Client: The target is a response regulatory domain-containing protein from Pseudomonadota.

Target sequence: MATSQTFLIIEDEPLIAMMLEDFLEALGHRVAGTADTVSDAMSQVDGATFDAAILDVHLRGEACWPVADALADAGRPFLLATGGVVGETPMAHRAAPVLAKPFTIDSVERALNQLRQHQPGEG

Starting binder: SPLMAKLNPKEKRGVRVLSKFGRRLYKKAPEIFEDPTLAEELIKYPAAWFALSVSTVRIVVKRVGRRMAAGIDSPAAMDAEEQ

Folding the sequences together gives this model.
Amino acid sequence: MATSQTFLIIEDEPLIAMMLEDFLEALGHRVAGTADTVSDAMSQVDGATFDAAILDVHLRGEACWPVADALADAGRPFLLATGGVVGETPMAHRAAPVLAKPFTIDSVERALNQLRQHQPGEG
Amino acid sequence: SPLMAKLNPKEKRGVRVLSKFGRRLYKKAPEIFEDPTLAEELIKYPAAWFALSVSTVRIVVKRVGRRMAAGIDSPAAMDAEEQ
Repeated sequence: MATSQTFLIIEDEPLIAMMLEDFLEALGHRVAGTADTVSDAMSQVDGATFDAAILDVHLRGEACWPVADALADAGRPFLLATGGVVGETPMAHRAAPVLAKPFTIDSVERALNQLRQHQPGEG
Repeated sequence: SPLMAKLNPKEKRGVRVLSKFGRRLYKKAPEIFEDPTLAEELIKYPAAWFALSVSTVRIVVKRVGRRMAAGIDSPAAMDAEEQ
């Protein structure tokens, strides 16, 4: 049933990005790339081939929402990675699954399952 | 190995993924494993990620560093030491 998907990881801490890559691969998925700034993330959303994304809420002190808007406009599902309680999530993105830091492989797996349930044609 | 005998199945999976992560990190930044101050921060930082105790992370990270410094980079060799 579960199909391997390719992920874009949008995260500014390199150890966290490496860990997420290893977690995704252990769960049977692939990584299309990583982006560590809003500007790089926007460029990769526009130019890279991927199925879904993991999006850190804050990138180098900037909020992720322009990237979230770009992902939604591109029809790419995503989950939000956060270091705390975030009451600032725009209405448009409140259905996105949330992955609370610190993650474990189990919490990543649960968030990915939630993300799959929100994808069209995945019934 | 005395370490693996104490771990439940989720912790064993955590050790295997941590070992892979550690080998990849060594290849990118071996200096982290060579500086005792940075190595101790590495041990504490990932414990929550891998759902492992700090003592387990310390054992695994030091083992990975030793083996990589000695030129051993294979899952089979790592598994043999974990027996």

Consultant: All structures and effects on binding here are computed, not measured, and reflect a prediction model's judgment of the interface.

Client: The first step changes the binder's Phe21 to Lys and Trp49 to Leu. What happens?

Consultant: Predicted affinity is far lower. In the parent, Phe21 rests against target Met18 and Met19, while Trp49 covers target Leu15, Ile16, Met19 and Pro102. The variant cannot be placed reliably. Stripping aromatic rings from this hydrophobic patch probably hurts, though the edits cannot be judged separately.

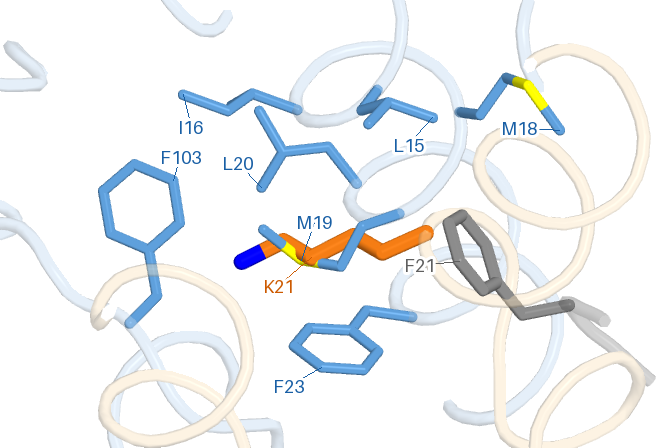
Phe21 to Lys, overlaid on the parent's pose near target Met18 and Met19, with the old side chain gray, the new orange and target residues blue. Dashes in these pictures mark polar contacts in a single prediction; the text counts only contacts that most of the models share.

Client: What about binder Phe50 to Leu?

Consultant: It ranks far worse, with no dependable pose. Phe50, in helix 4, lies against target Met19 and Phe23. Leucine is also hydrophobic, so the ring's size and flat face may be what matters.

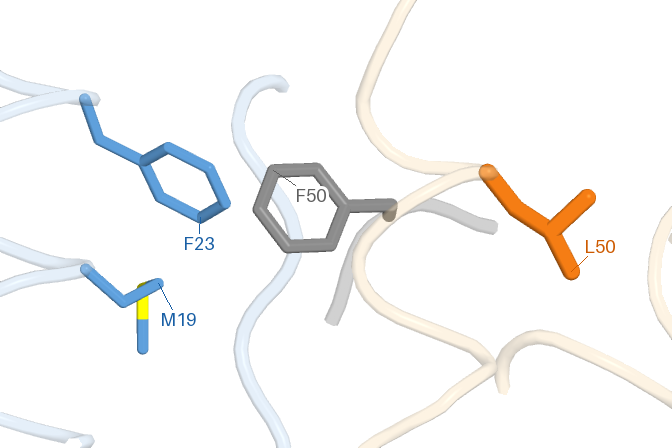
Phe50 to Leu, overlaid on the parent's pose beside target Met19 and Phe23.

Client: And Gly14 to Asn with Ser19 to Arg in the binder?

Consultant: A large predicted gain, and both are carried forward. Neither old residue touches the target consistently; Asn14 now grazes target Ile105, while Arg19 finds no lasting partner. Binder Tyr45 gains target Met19, and Trp49 trades target Leu15 for Lys101 and Phe103, though binder Leu25 loses target Met18. Replacing glycine might steady helix 2, but neither edit can be credited alone.

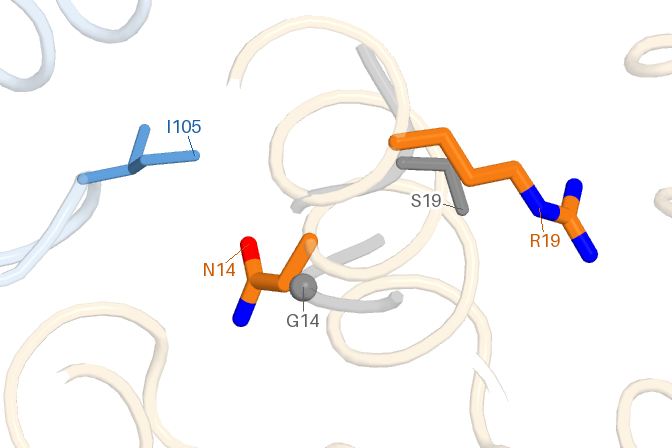
Gly14 to Asn and Ser19 to Arg, with target Ile105.

Client: How does Ala48 to Pro fare?

Consultant: Predicted affinity increases, and Pro48 joins the parent. Both residues sit against target Pro102, and binder Leu25 regains target Met18. Proline restricts the backbone, which might help position neighbouring Trp49, although the contacts do not establish that.

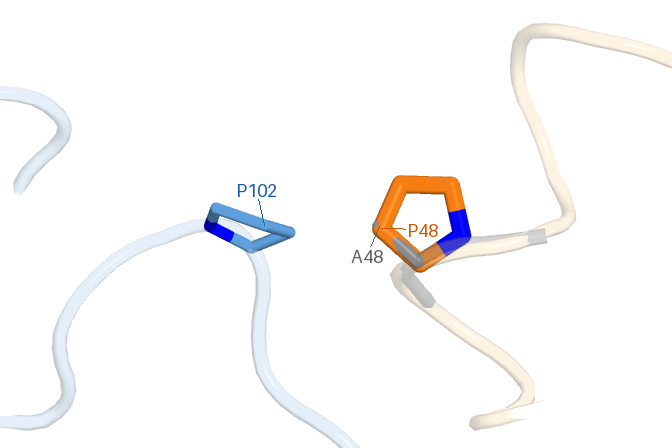
Ala48 to Pro beside target Pro102.

Client: What does Val17 to Tyr do?

Consultant: Predicted affinity decreases sharply. Valine nestles among target Asp22, Phe23 and Ile105; tyrosine instead hydrogen-bonds to Asp22, and the binder shifts. It picks up target Pro14, but its Lys10 leaves target Asp106 and its Arg13 leaves target Ile105. The ring seems too bulky for this spot.

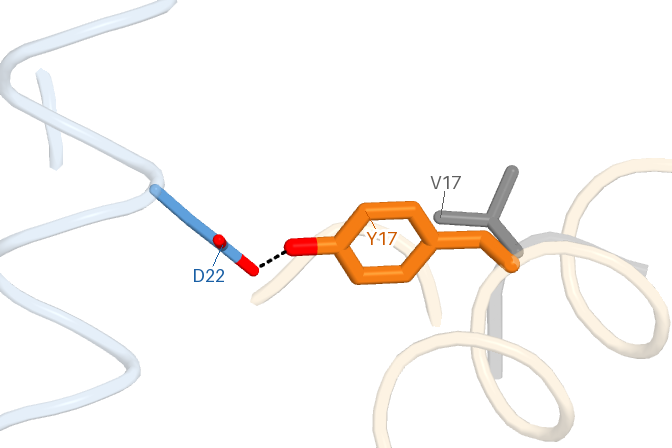
Val17 to Tyr near target Asp22, with the parent overlaid on the new pose.

Client: Suppose the binder edit is Phe21 to Arg?

Consultant: That is predicted to be strongly deleterious. Arginine keeps target Met19 and hydrogen-bonds to the backbone of target Leu15, but gives up Met18. Binder Arg24, Leu25 and Lys28 also lose packing. The methionines probably suit a nonpolar ring better than a charged group.

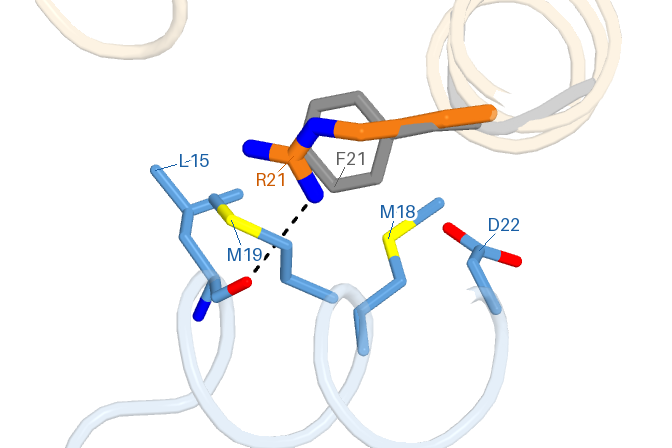
Phe21 to Arg among target Leu15, Met18, Met19 and Asp22.

Client: And Phe50 to Ile?

Consultant: A large predicted loss. The ring's packing against target Met19 and Phe23 gives way to an uncertain pose. As with leucine, hydrophobicity alone appears insufficient.

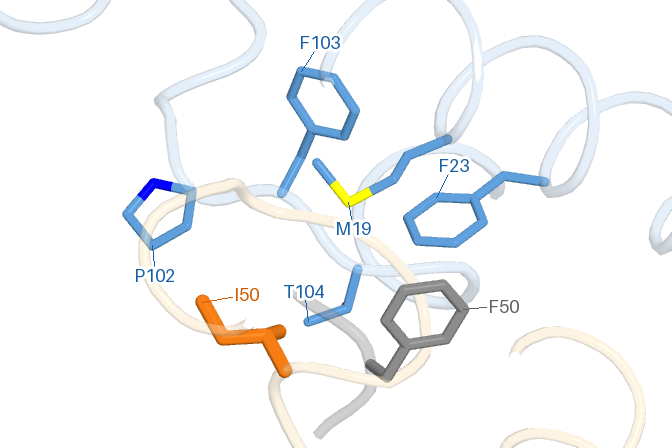
Phe50 to Ile, overlaid on the parent's pose near target Met19, Phe23 and Phe103.

Client: What comes of Trp49 to Val with Phe50 to Tyr?

Consultant: The pair ranks far worse. Trp49 spans target Ile16, Met19 and the loop from Lys101 to Phe103. Valine instead meets target Phe23 and forms a backbone hydrogen bond with Ile105. Tyr50 keeps target Phe23 but loses Met19, and binder Pro48 leaves target Pro102. Valine may be too small, though tyrosine's hydroxyl could also contribute.

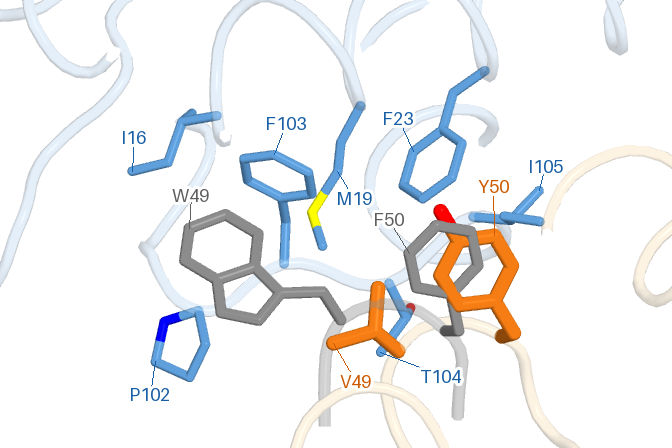
Trp49 to Val and Phe50 to Tyr, with target Met19, Phe23, Pro102 and Ile105.

Client: How about binder Gly22 to Leu with Trp49 to Tyr?

Consultant: Predicted affinity is about the same, so the parent stays. Binder position 22 has no consistent contact either way. Tyr49 retains tryptophan's partners except target Lys101, while binder Tyr45 gains target Ile16 and a hydrogen bond to target Glu13. Another aromatic ring apparently covers much the same surface.

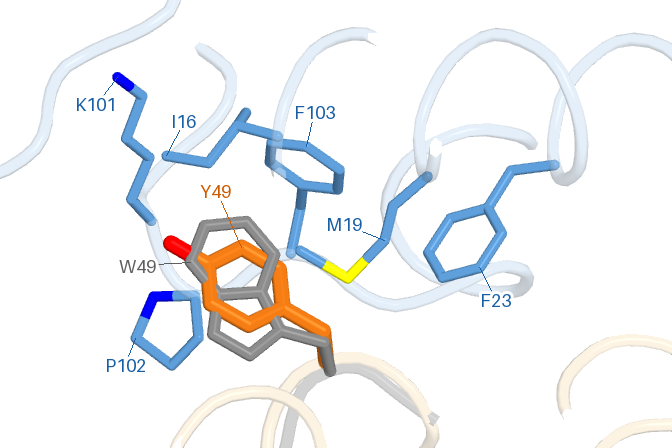
Trp49 to Tyr among target Ile16, Met19, Pro102 and Phe103.

Client: What follows from binder Lys20 to Asn?

Consultant: It is predicted to be neutral and is not kept. Lysine leans on target Asp22 and forms a salt bridge with Glu25; asparagine hydrogen-bonds to Asp22. That bridge seems dispensable when another polar contact replaces it.

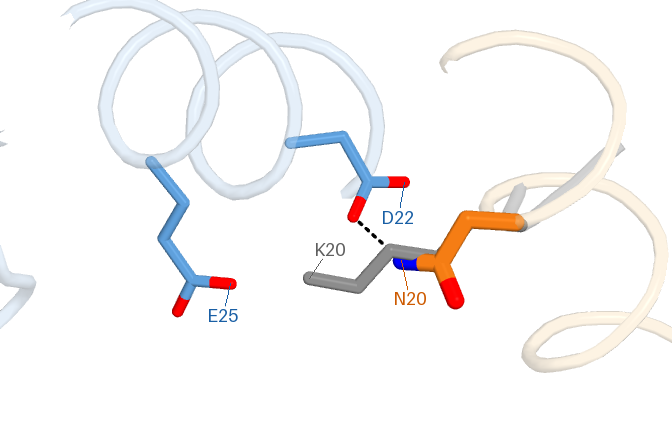
Lys20 to Asn beside target Asp22 and Glu25.

Client: And Trp49 to Lys?

Consultant: Predicted affinity is much lower. Of tryptophan's target partners only Met19 remains, with a new backbone hydrogen bond to Ile105. Binder Lys10 and Arg13 also lose contacts around target Ile105 and Asp106. A slender, charged chain probably cannot replace a broad ring here.

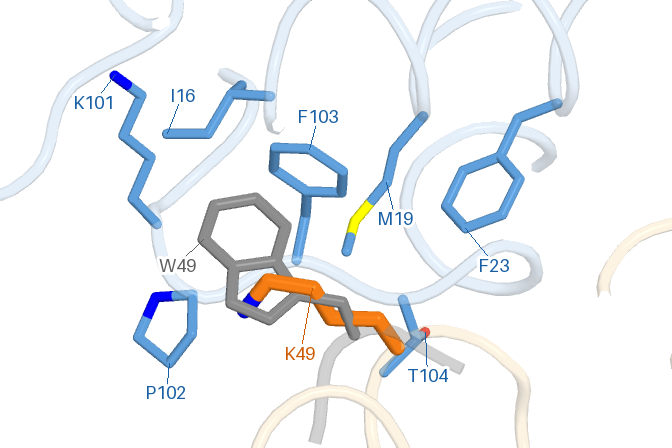
Trp49 to Lys near target Ile16, Met19, Pro102 and Phe103.

Client: Where does binder Arg24 to Met rank?

Consultant: Far worse than the parent. Arginine forms salt bridges with target Glu21 and Asp22 and hydrogen-bonds to the backbone of Met18. Methionine only brushes Met18, which binder Leu25 also loses. This acidic patch appears to need a positive partner.

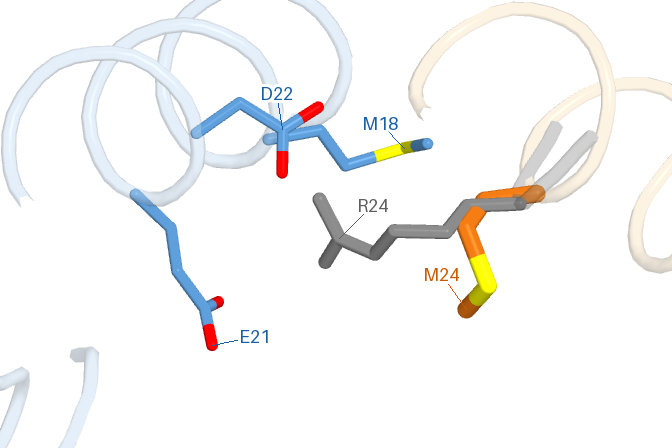
Arg24 to Met with target Met18, Glu21 and Asp22.

Client: What is the effect of Pro46 to Leu?

Consultant: Predicted affinity is higher, and this becomes the parent. Proline has no stable target contact, and leucine just skims target Met19. So light a touch hardly explains the gain; removing proline may let helix 4 settle more favorably.

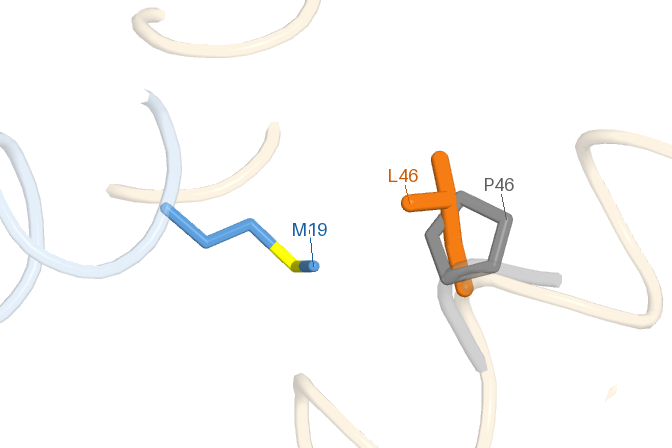
Pro46 to Leu near target Met19.

Client: How do Trp49 to Tyr and Ala80 to Glu do together?

Consultant: They rank about level with the parent, and neither is kept. Tyrosine holds target Met19, Pro102 and Phe103 but not Ile16 or Lys101, and binder Lys20 loses a salt bridge to target Asp22. Neither residue at binder position 80 engages the target steadily. Again, an aromatic replacement seems tolerated.

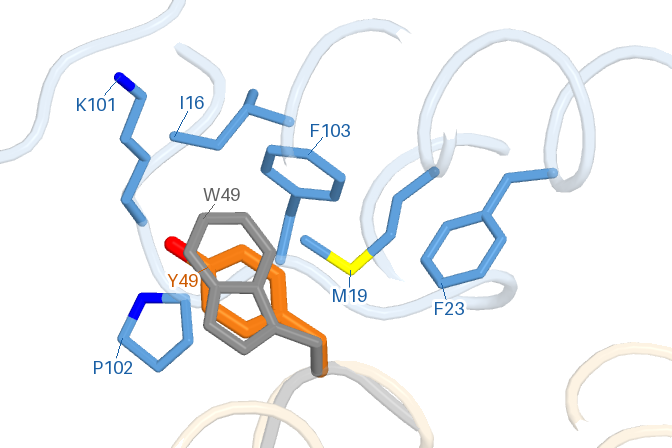
Trp49 to Tyr with target Ile16, Met19 and Lys101 through Phe103.

Client: And binder Arg24 to Lys?

Consultant: Predicted affinity hardly changes, and Arg24 stays. Lysine keeps the salt bridge to target Asp22 while dropping Glu21 and Met18; binder Lys20 loses its own bridge to Asp22. Set beside methionine, this suggests that positive charge matters more than arginine's extra contacts.

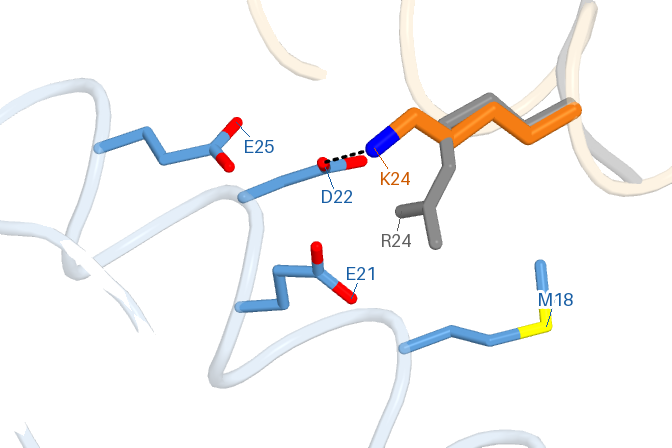
Arg24 to Lys near target Met18, Glu21, Asp22 and Glu25.

Client: What about binder Arg13 to Phe?

Consultant: The prediction is neutral, leaving the parent unchanged. Phenylalanine gives up the salt bridge to target Asp106, keeps Ile105 and adds Ala26, while binder Lys20 parts from target Asp22. Nonpolar packing may offset the lost charge pairing.

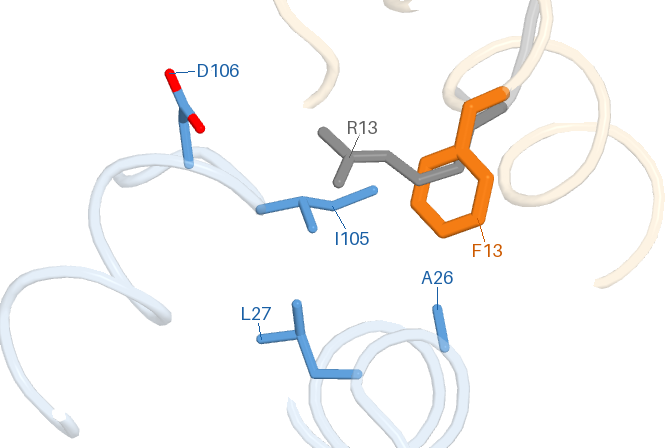
Arg13 to Phe among target Ala26, Leu27, Ile105 and Asp106.

Client: How does Pro48 to Val compare?

Consultant: It ranks about the same, and proline remains. Valine also rests on target Pro102, and binder Tyr45 picks up target Met19. Proline's rigidity thus looks unnecessary; both residues may simply fill this space better than alanine.

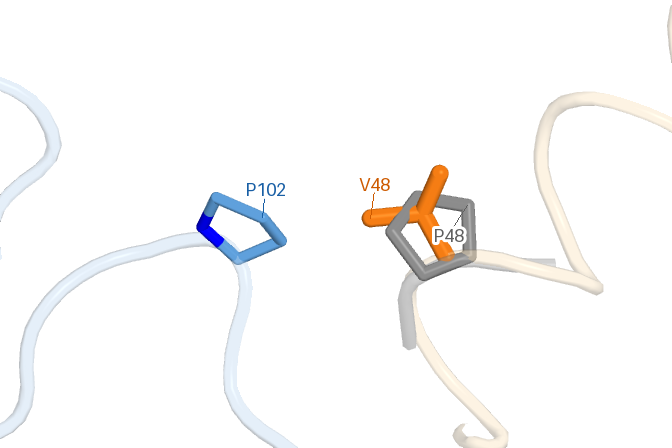
Pro48 to Val beside target Pro102.

Client: And binder Arg13 to Ala with Trp49 to Val?

Consultant: Predicted affinity decreases greatly. Alanine loses arginine's hold on target Ile105 and Asp106. Valine again exchanges tryptophan's contacts for target Phe23 and a backbone hydrogen bond with Ile105, and binder Val17, Pro48 and Phe50 all lose packing. This resembles the other nonaromatic replacements of Trp49, but either edit could contribute.

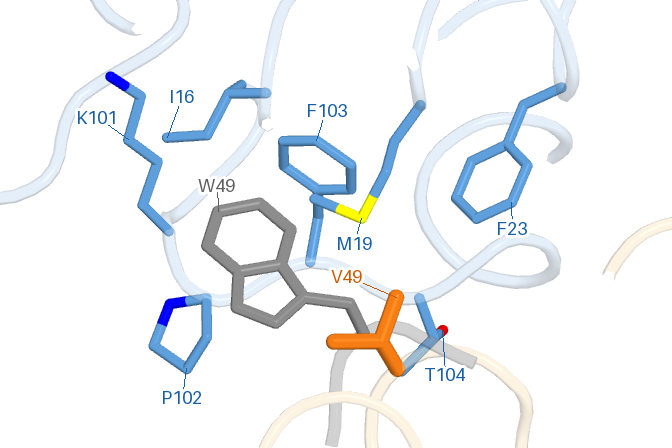
Trp49 to Val near target Met19, Phe23, Pro102 and Phe103.

Client: Which design ranks best overall?

Consultant: The one carrying Gly14 to Asn, Ser19 to Arg, Ala48 to Pro and Pro46 to Leu. Its predicted affinity is far higher than the starting binder's, and its interface is modelled with confidence.

Its sequence: SPLMAKLNPKEKRNVRVLRKFGRRLYKKAPEIFEDPTLAEELIKYLAPWFALSVSTVRIVVKRVGRRMAAGIDSPAAMDAEEQ

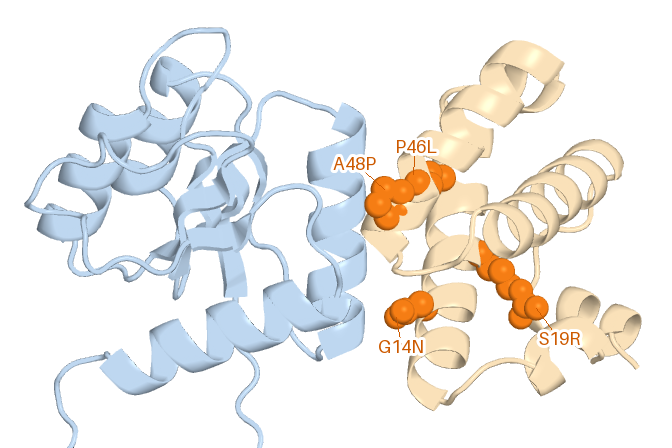
The final complex, with the target pale blue, the binder pale orange and side chains that differ from the start as orange spheres.

Client: So what does this target want from a binder?

Consultant: The predictions favor aromatic cover for the target's Met18, Met19, Phe23 and Pro102 loop: phenylalanine at binder positions 21 and 50, and tryptophan or tyrosine at 49. They also favor arginine or lysine at binder position 24, facing target Asp22, and a compact residue such as valine at 17.

Around that core, the binder ranks better with proline or valine at 48, leucine at 46, and Asn14 together with Arg19. Its positions 13 and 20 are more forgiving, accepting phenylalanine and asparagine respectively. The predictions argue against positive charge at binder position 21, nonaromatic residues at 49 or 50, a bulky ring at 17 and losing the charge at 24.